An arginine sits on an exposed strand of the Fe2OG dioxygenase domain of human prolyl 3-hydroxylase 1, a positive charge in a largely hydrophobic site. This domain is the target for a series of variants of a 91-residue minibinder. All structures and binding outcomes here come from computation, not measurement.

Target sequence: SHLVCRTAIEEVQAERKDDSHPVHVDNCILNAETLVCVKEPPAYTFRDYSAILYLNGDFDGGNFYFTELDAKTVTAEVQPQCGRAVGFSSGTENPHGVKAVTRGQRCAIALWFTL

Starting binder: MKEYESKNLRIKIRPLGKGRVRAKGVVFNIEVDSEAIYNDDEEAMEKSRENLRKASPEIKEQLPGYELEKFILDRDEKKNEADIVAIWRKR

At the start, binder strand 5 pairs with the target through backbone hydrogen bonds from Glu69, Phe71 and Leu73 to target Ser89, Gly87 and Ala85. Binder Asp74 forms a salt bridge with that arginine, Arg84, while helices 1 and 2 cover nearby hydrophobic residues. Every mutation is made in the best binder so far, called the parent sequence, and is carried forward only where stated.

Q: What is the predicted binding consequence of tryptophan in place of Lys70?

A: Decline. On strand 5, both side chains rest against target Phe66 and Phe88, but tryptophan loses lysine's hydrogen bond to target Asn94. The salt bridge from binder Arg89 to target Glu93 also goes, and these losses may together explain the result.

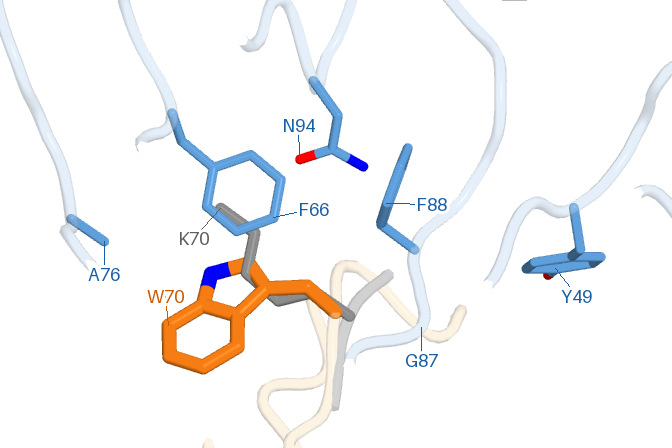
Tryptophan (orange, new) in place of Lys70 (gray, old), with target Phe66, Phe88 and Asn94 in blue. In every panel, a dashed line is a polar contact in that particular model; the text counts only contacts that most of the models share.

Q: Does tyrosine in place of Phe71 hurt binding?

A: No, predicted binding is essentially unchanged. Either strand 5 residue lies against target Tyr49 and keeps the backbone bond to target Gly87, so the added hydroxyl seems to matter little.

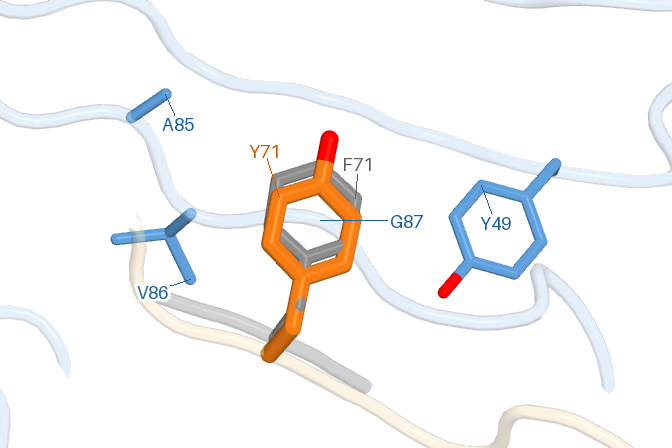
Tyrosine in place of Phe71, near target Tyr49 and Gly87.

Q: What consequence do tyrosine in place of Ser34 and histidine in place of Leu52 have for binding?

A: Essentially none is predicted. Both original residues only graze the target. Tyr34 on helix 1 now meets target Leu53 and hydrogen-bonds to the Gly83 backbone, while His52 on helix 2 reaches target Tyr49 and Phe113. Why these added contacts bring no gain is unclear.

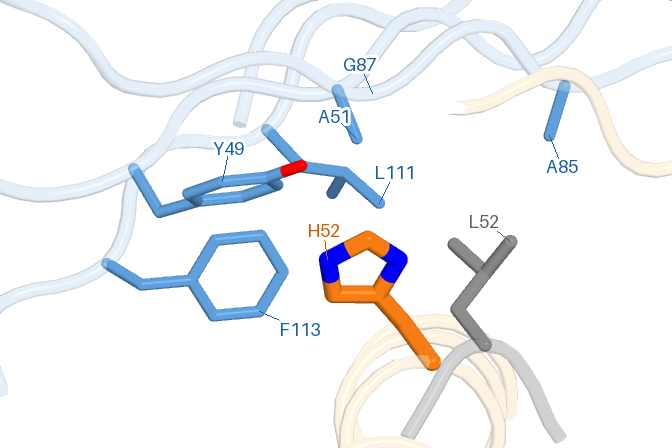
Histidine in place of Leu52, near target Tyr49, Ala85 and Phe113.

Q: Does the binder stick better with phenylalanine in place of Met45, leucine in place of Ile59 and alanine in place of Asp74?

A: No, predicted binding is far worse, and the binder cannot be placed reliably. In the parent sequence's helix 2, Met45 touches target Ile109 and Ile59 has no lasting contact. Alanine cannot make Asp74's salt bridge to target Arg84, a plausible cause that this trial does not isolate.

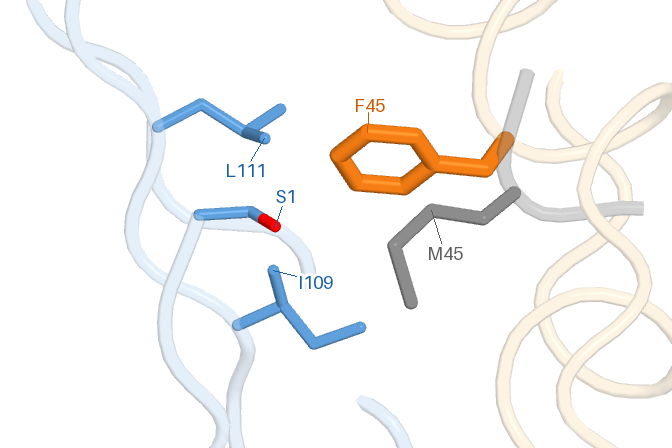
Phenylalanine in place of Met45, with target Ile109 and Leu111.

Q: Briefly, what follows for binding from leucine in place of Ser34 and asparagine in place of Asp40?

A: Slight predicted improvement, and this becomes the parent sequence. Leu34 settles against target Leu53, Cys82 and Gly83, a patch serine hardly reaches. Loop position 40 has no stable contact either way, so hydrophobic packing is the likelier explanation, though the mutations are not tested apart.

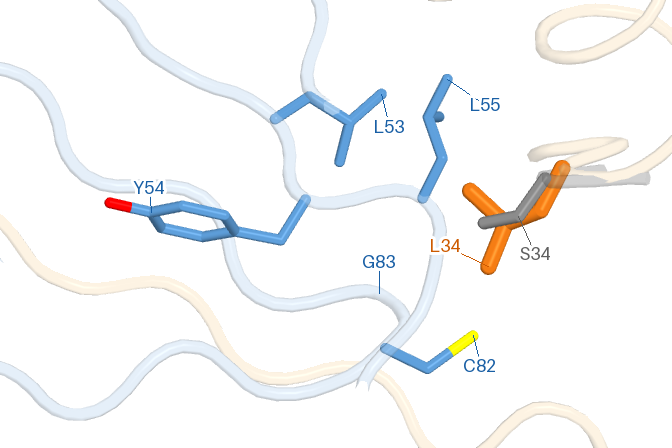
Leucine in place of Ser34, near target Leu53, Cys82 and Gly83.

Q: Do isoleucine in place of Tyr38, isoleucine in place of Lys70 and arginine in place of Asp74 hurt binding?

A: Yes, predicted binding falls sharply, with no dependable pose. The mutations remove a helix 1 ring from target Leu55 and Cys107, remove the amine that bonds to target Asn94, and put a like charge beside target Arg84. Any of these could contribute.

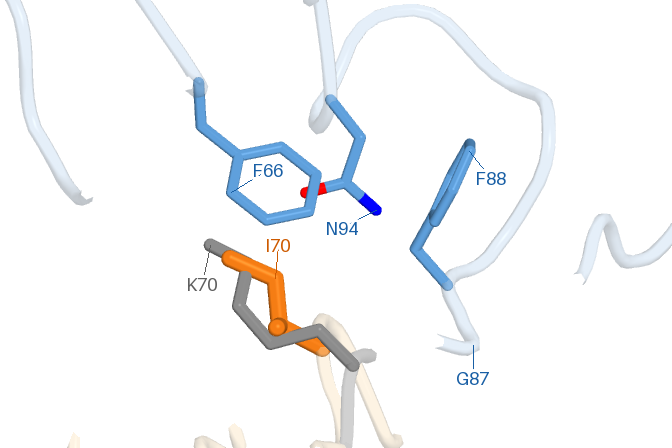
Isoleucine in place of Lys70, with target Phe66, Phe88 and Asn94.

Q: What happens to binding with lysine in place of Pro57 and tyrosine in place of Arg75?

A: It is predicted to weaken. Position 57 on helix 2 makes no steady contact in either form. Arg75 on strand 5 only brushes target Gly83, whereas Tyr75 lies against target Ala85 and pairs with its backbone. The binder sits differently, perhaps with a less favorable strand alignment.

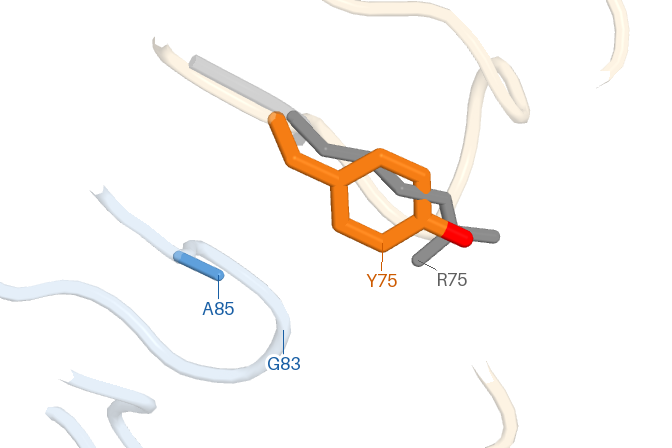
Tyrosine in place of Arg75, near target Gly83 and Ala85, with the old binder laid onto the new pose.

Q: In your view, does leucine in place of Arg53 make the binder stick better?

A: Yes, predicted binding improves greatly, and the mutation is carried forward. On helix 2, arginine touches target Phe113, while leucine contacts both that ring and target Tyr49. Binder Arg49 also gains contact with target Phe113 and a hydrogen bond to the Trp112 backbone. The benefit may lie in how the whole helix settles.

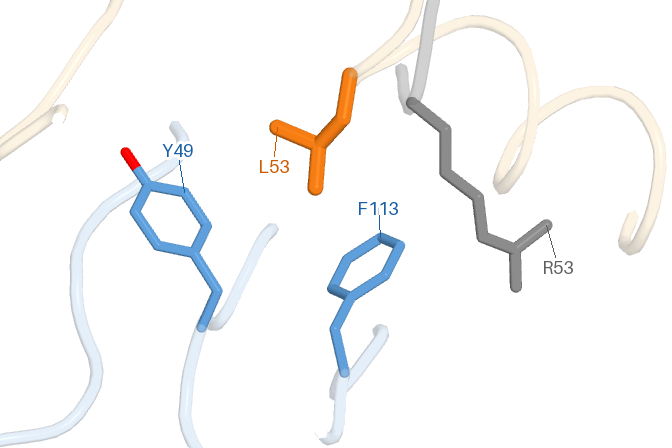
Leucine in place of Arg53, near target Tyr49 and Phe113.

Q: What is the expected binding consequence of arginine in place of Lys70?

A: None. Arginine gives up target Phe88 but still touches Phe66 and hydrogen-bonds to Asn94. One long, positively charged side chain apparently substitutes for the other.

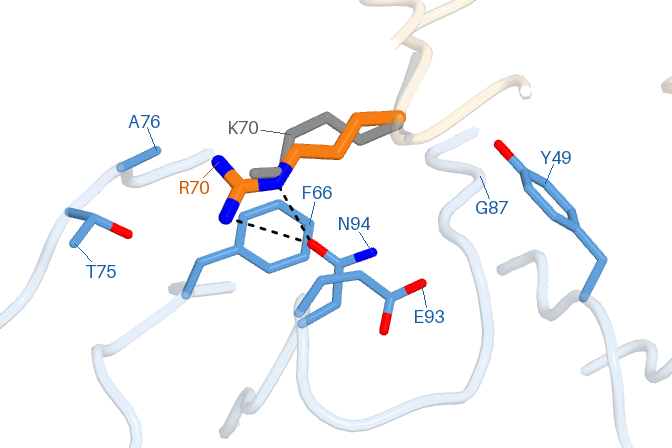
Arginine in place of Lys70, near target Phe66 and Asn94.

Q: Do serine in place of Leu34, tryptophan in place of binder Leu53 and threonine in place of Glu69 hurt binding?

A: Yes, predicted binding is much worse, and no trustworthy pose emerges. Serine removes Leu34's hydrophobic bulk, tryptophan might crowd target Tyr49 and Phe113, and threonine might disturb the backbone bonds to target Ser89 and Asn94. Their effects cannot be separated.

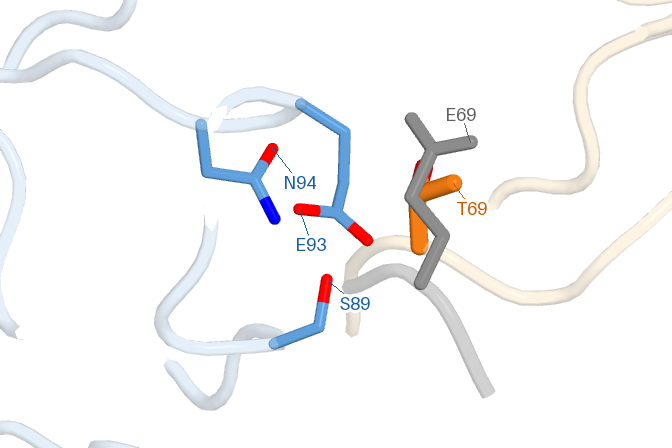
Threonine in place of Glu69, with target Ser89, Glu93 and Asn94.

Q: What consequence do arginine in place of binder Leu53 and lysine in place of Pro57 have?

A: Predicted binding hardly changes. Arg53 trades leucine's contacts with target Tyr49 and Phe113 for a hydrogen bond to the Thr114 backbone, and Lys57 grazes target Leu115. Given leucine's earlier advantage, this suggests that what suits position 53 depends on its neighbors.

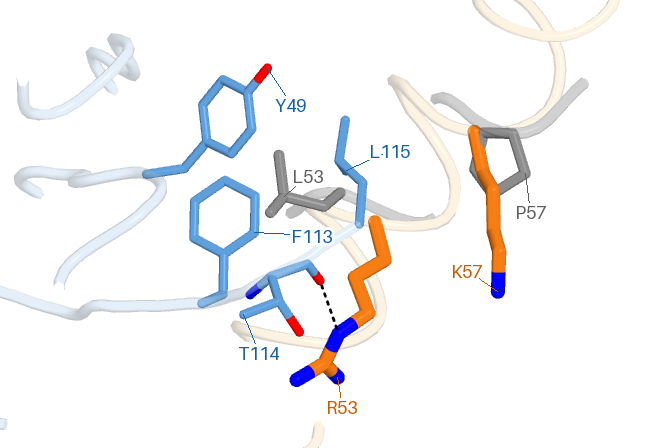
Arginine in place of binder Leu53 and lysine in place of Pro57, near target Phe113, Thr114 and Leu115.

Q: Would you expect methionine in place of Lys70 to make the binder stick better?

A: No, computed binding is far worse. Methionine still lies against target Phe66 and Phe88 but loses the bond to Asn94. Farther off, binder Leu34 leaves target Cys82 and Gly83, so the cost may involve a wider shift.

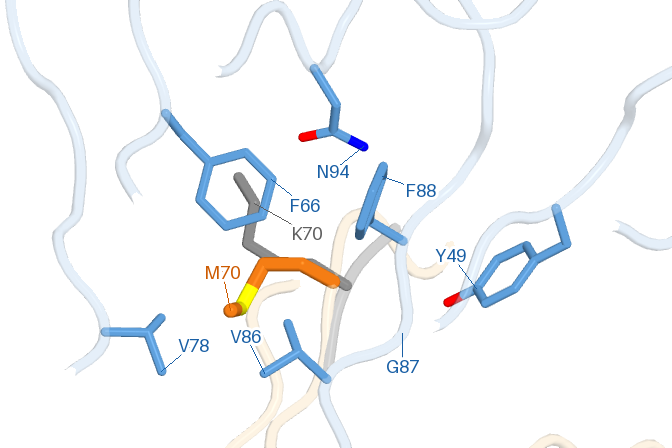
Methionine in place of Lys70, near target Phe66, Phe88 and Asn94.

Q: Briefly, what is the binding consequence of valine in place of Lys70?

A: A large predicted decline, with no reliable placement. Short, branched valine probably cannot reach across target Phe66 and Phe88 as lysine does, and its side chain offers Asn94 no hydrogen bond.

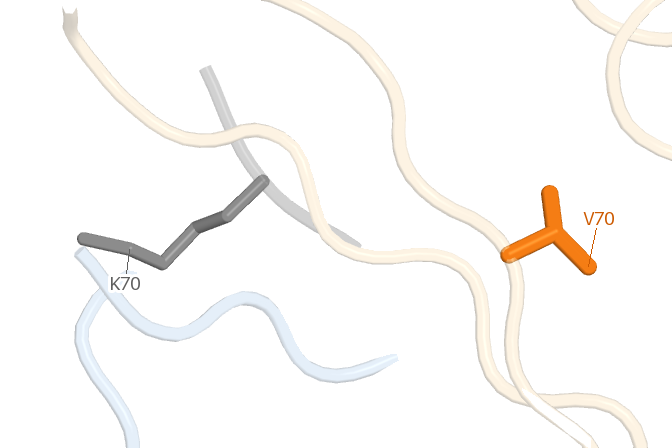
Valine in place of Lys70, with the old binder laid onto the new pose.

Q: Do lysine in place of Glu69 and phenylalanine in place of Lys70 hurt binding?

A: No, modelled binding stays about level. Phe70 touches target Phe66, Ala76 and Phe88 but loses the bond to Asn94. Lys69 keeps its backbone bonds and adds hydrogen bonds to target Asn94 and the Glu93 backbone. It may compensate, or phenylalanine may simply fit well enough.

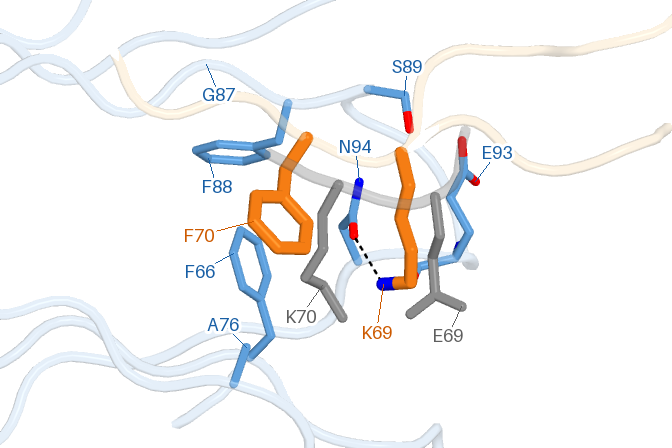
Lysine in place of Glu69 and phenylalanine in place of Lys70, near target Phe66, Phe88, Glu93 and Asn94.

Q: What do methionine in place of Ile72 and lysine in place of Leu73 do to binding?

A: It is predicted to become much weaker, and the pose is uncertain. In the parent sequence, Ile72 rests on target Val78 and Arg84, and Leu73 pairs with target Ala85. Losing a strand-favoring isoleucine or bringing a charge to this nonpolar surface could upset the pairing.

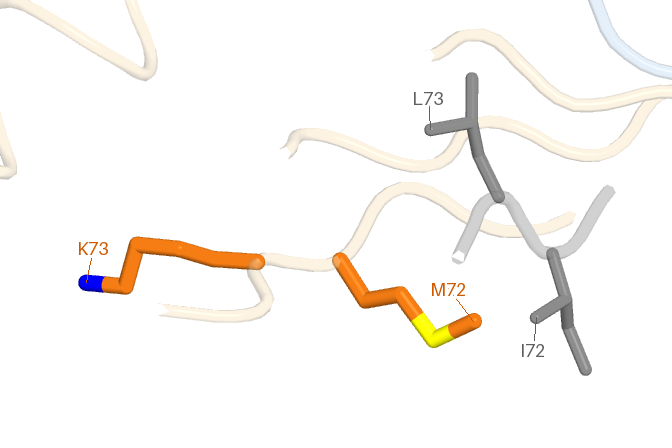
Methionine in place of Ile72 and lysine in place of Leu73, with the old binder laid onto the new pose.

Q: Does the binder stick better with isoleucine in place of Leu52, arginine in place of its Leu53 and leucine in place of Ser56?

A: Yes, predicted binding improves slightly, and all three helix 2 mutations join the parent sequence. Ile52 keeps target Ala85 and adds target Leu53. Arg53 leaves target Tyr49 but bonds to the Thr114 backbone. Both Arg53 and Leu56, which replaces an unengaged serine, lie against target Phe113 and Leu115. Wider coverage of this hydrophobic end of the target may explain their joint gain.

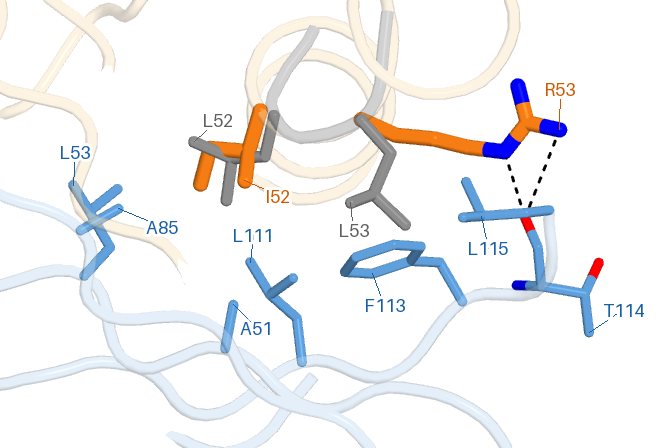
Isoleucine in place of Leu52 and arginine in place of binder Leu53, near target Leu53, Ala85, Phe113 and Leu115.

Q: What binding change is predicted for tryptophan in place of Phe71 and valine in place of Arg89?

A: None. Trp71 keeps target Gly87 and Phe113 and adds Tyr49 and Phe88, while Val89 on strand 6 loses the salt bridge to target Glu93. The effects may cancel, or both may be small.

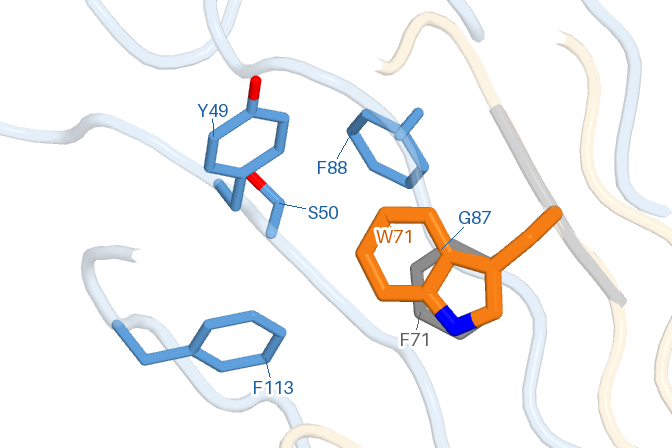
Tryptophan in place of Phe71, near target Tyr49, Gly87, Phe88 and Phe113.

Q: Do phenylalanine in place of Met45, leucine in place of Ile52 and phenylalanine in place of Lys70 hurt binding?

A: No, computed binding is much the same. Phe45 keeps target Ile109 and adds His2 and Leu111, and Leu52 retains target Leu53 and Ala85. Phe70 covers target Phe66 and Phe88 as lysine does. In this parent sequence Lys70 already lacks its bond to target Asn94, so there may be less to lose.

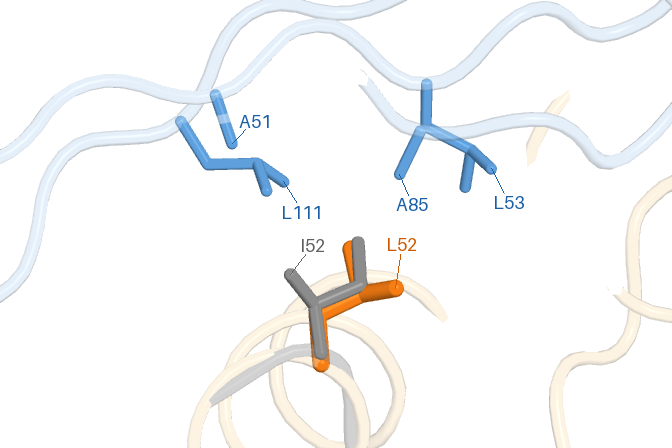
Leucine in place of Ile52, near target Leu53 and Ala85.

Q: What consequence do methionine in place of Ile52 and tyrosine in place of Ile72 have?

A: Predicted binding weakens. Met52 adds target Leu111 to its contacts, and Tyr72 keeps target Val78 but leaves Arg84 for Phe66 and Val86. Binder Leu34 loses target Leu53 and Gly83, suggesting that the longer side chains unsettle packing elsewhere.

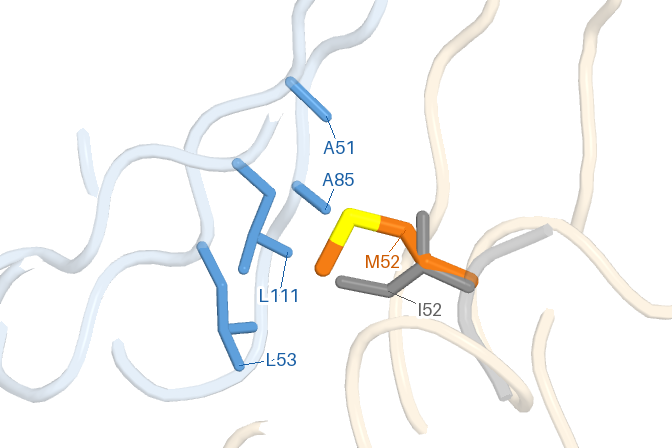
Methionine in place of Ile52, near target Leu53, Ala85 and Leu111.

The best design overall has leucine in place of Ser34, asparagine in place of Asp40, isoleucine in place of Leu52 and leucine in place of Ser56. Its interface is confidently modelled, and it is predicted to bind far better than the start.

Final sequence: MKEYESKNLRIKIRPLGKGRVRAKGVVFNIEVDLEAIYNNDEEAMEKSRENIRKALPEIKEQLPGYELEKFILDRDEKKNEADIVAIWRKR

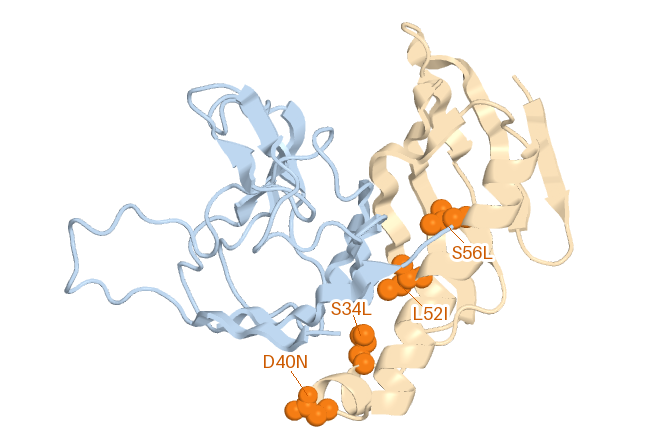
The final complex, with the target pale blue, the binder pale orange and side chains that differ from the start as orange spheres.

The predictions favor a binder strand paired with target Ala85, Gly87 and Ser89, carrying an aromatic ring at 71, isoleucine at 72, leucine at 73 and aspartate at 74 opposite target Arg84. The evidence for the last three comes only from combined mutations. At binder position 70 they favor lysine or arginine, with phenylalanine tolerated in the combinations tried.

On the helices, they favor aliphatic side chains at 34 and 52 against target Leu53, and at 56 against target Phe113 and Leu115. Binder position 53 can take leucine or arginine, depending on its neighbors. The predictions argue against tryptophan, methionine or valine at 70 and, less certainly, against a positive charge at 73 or 74 or tyrosine at 72 or 75.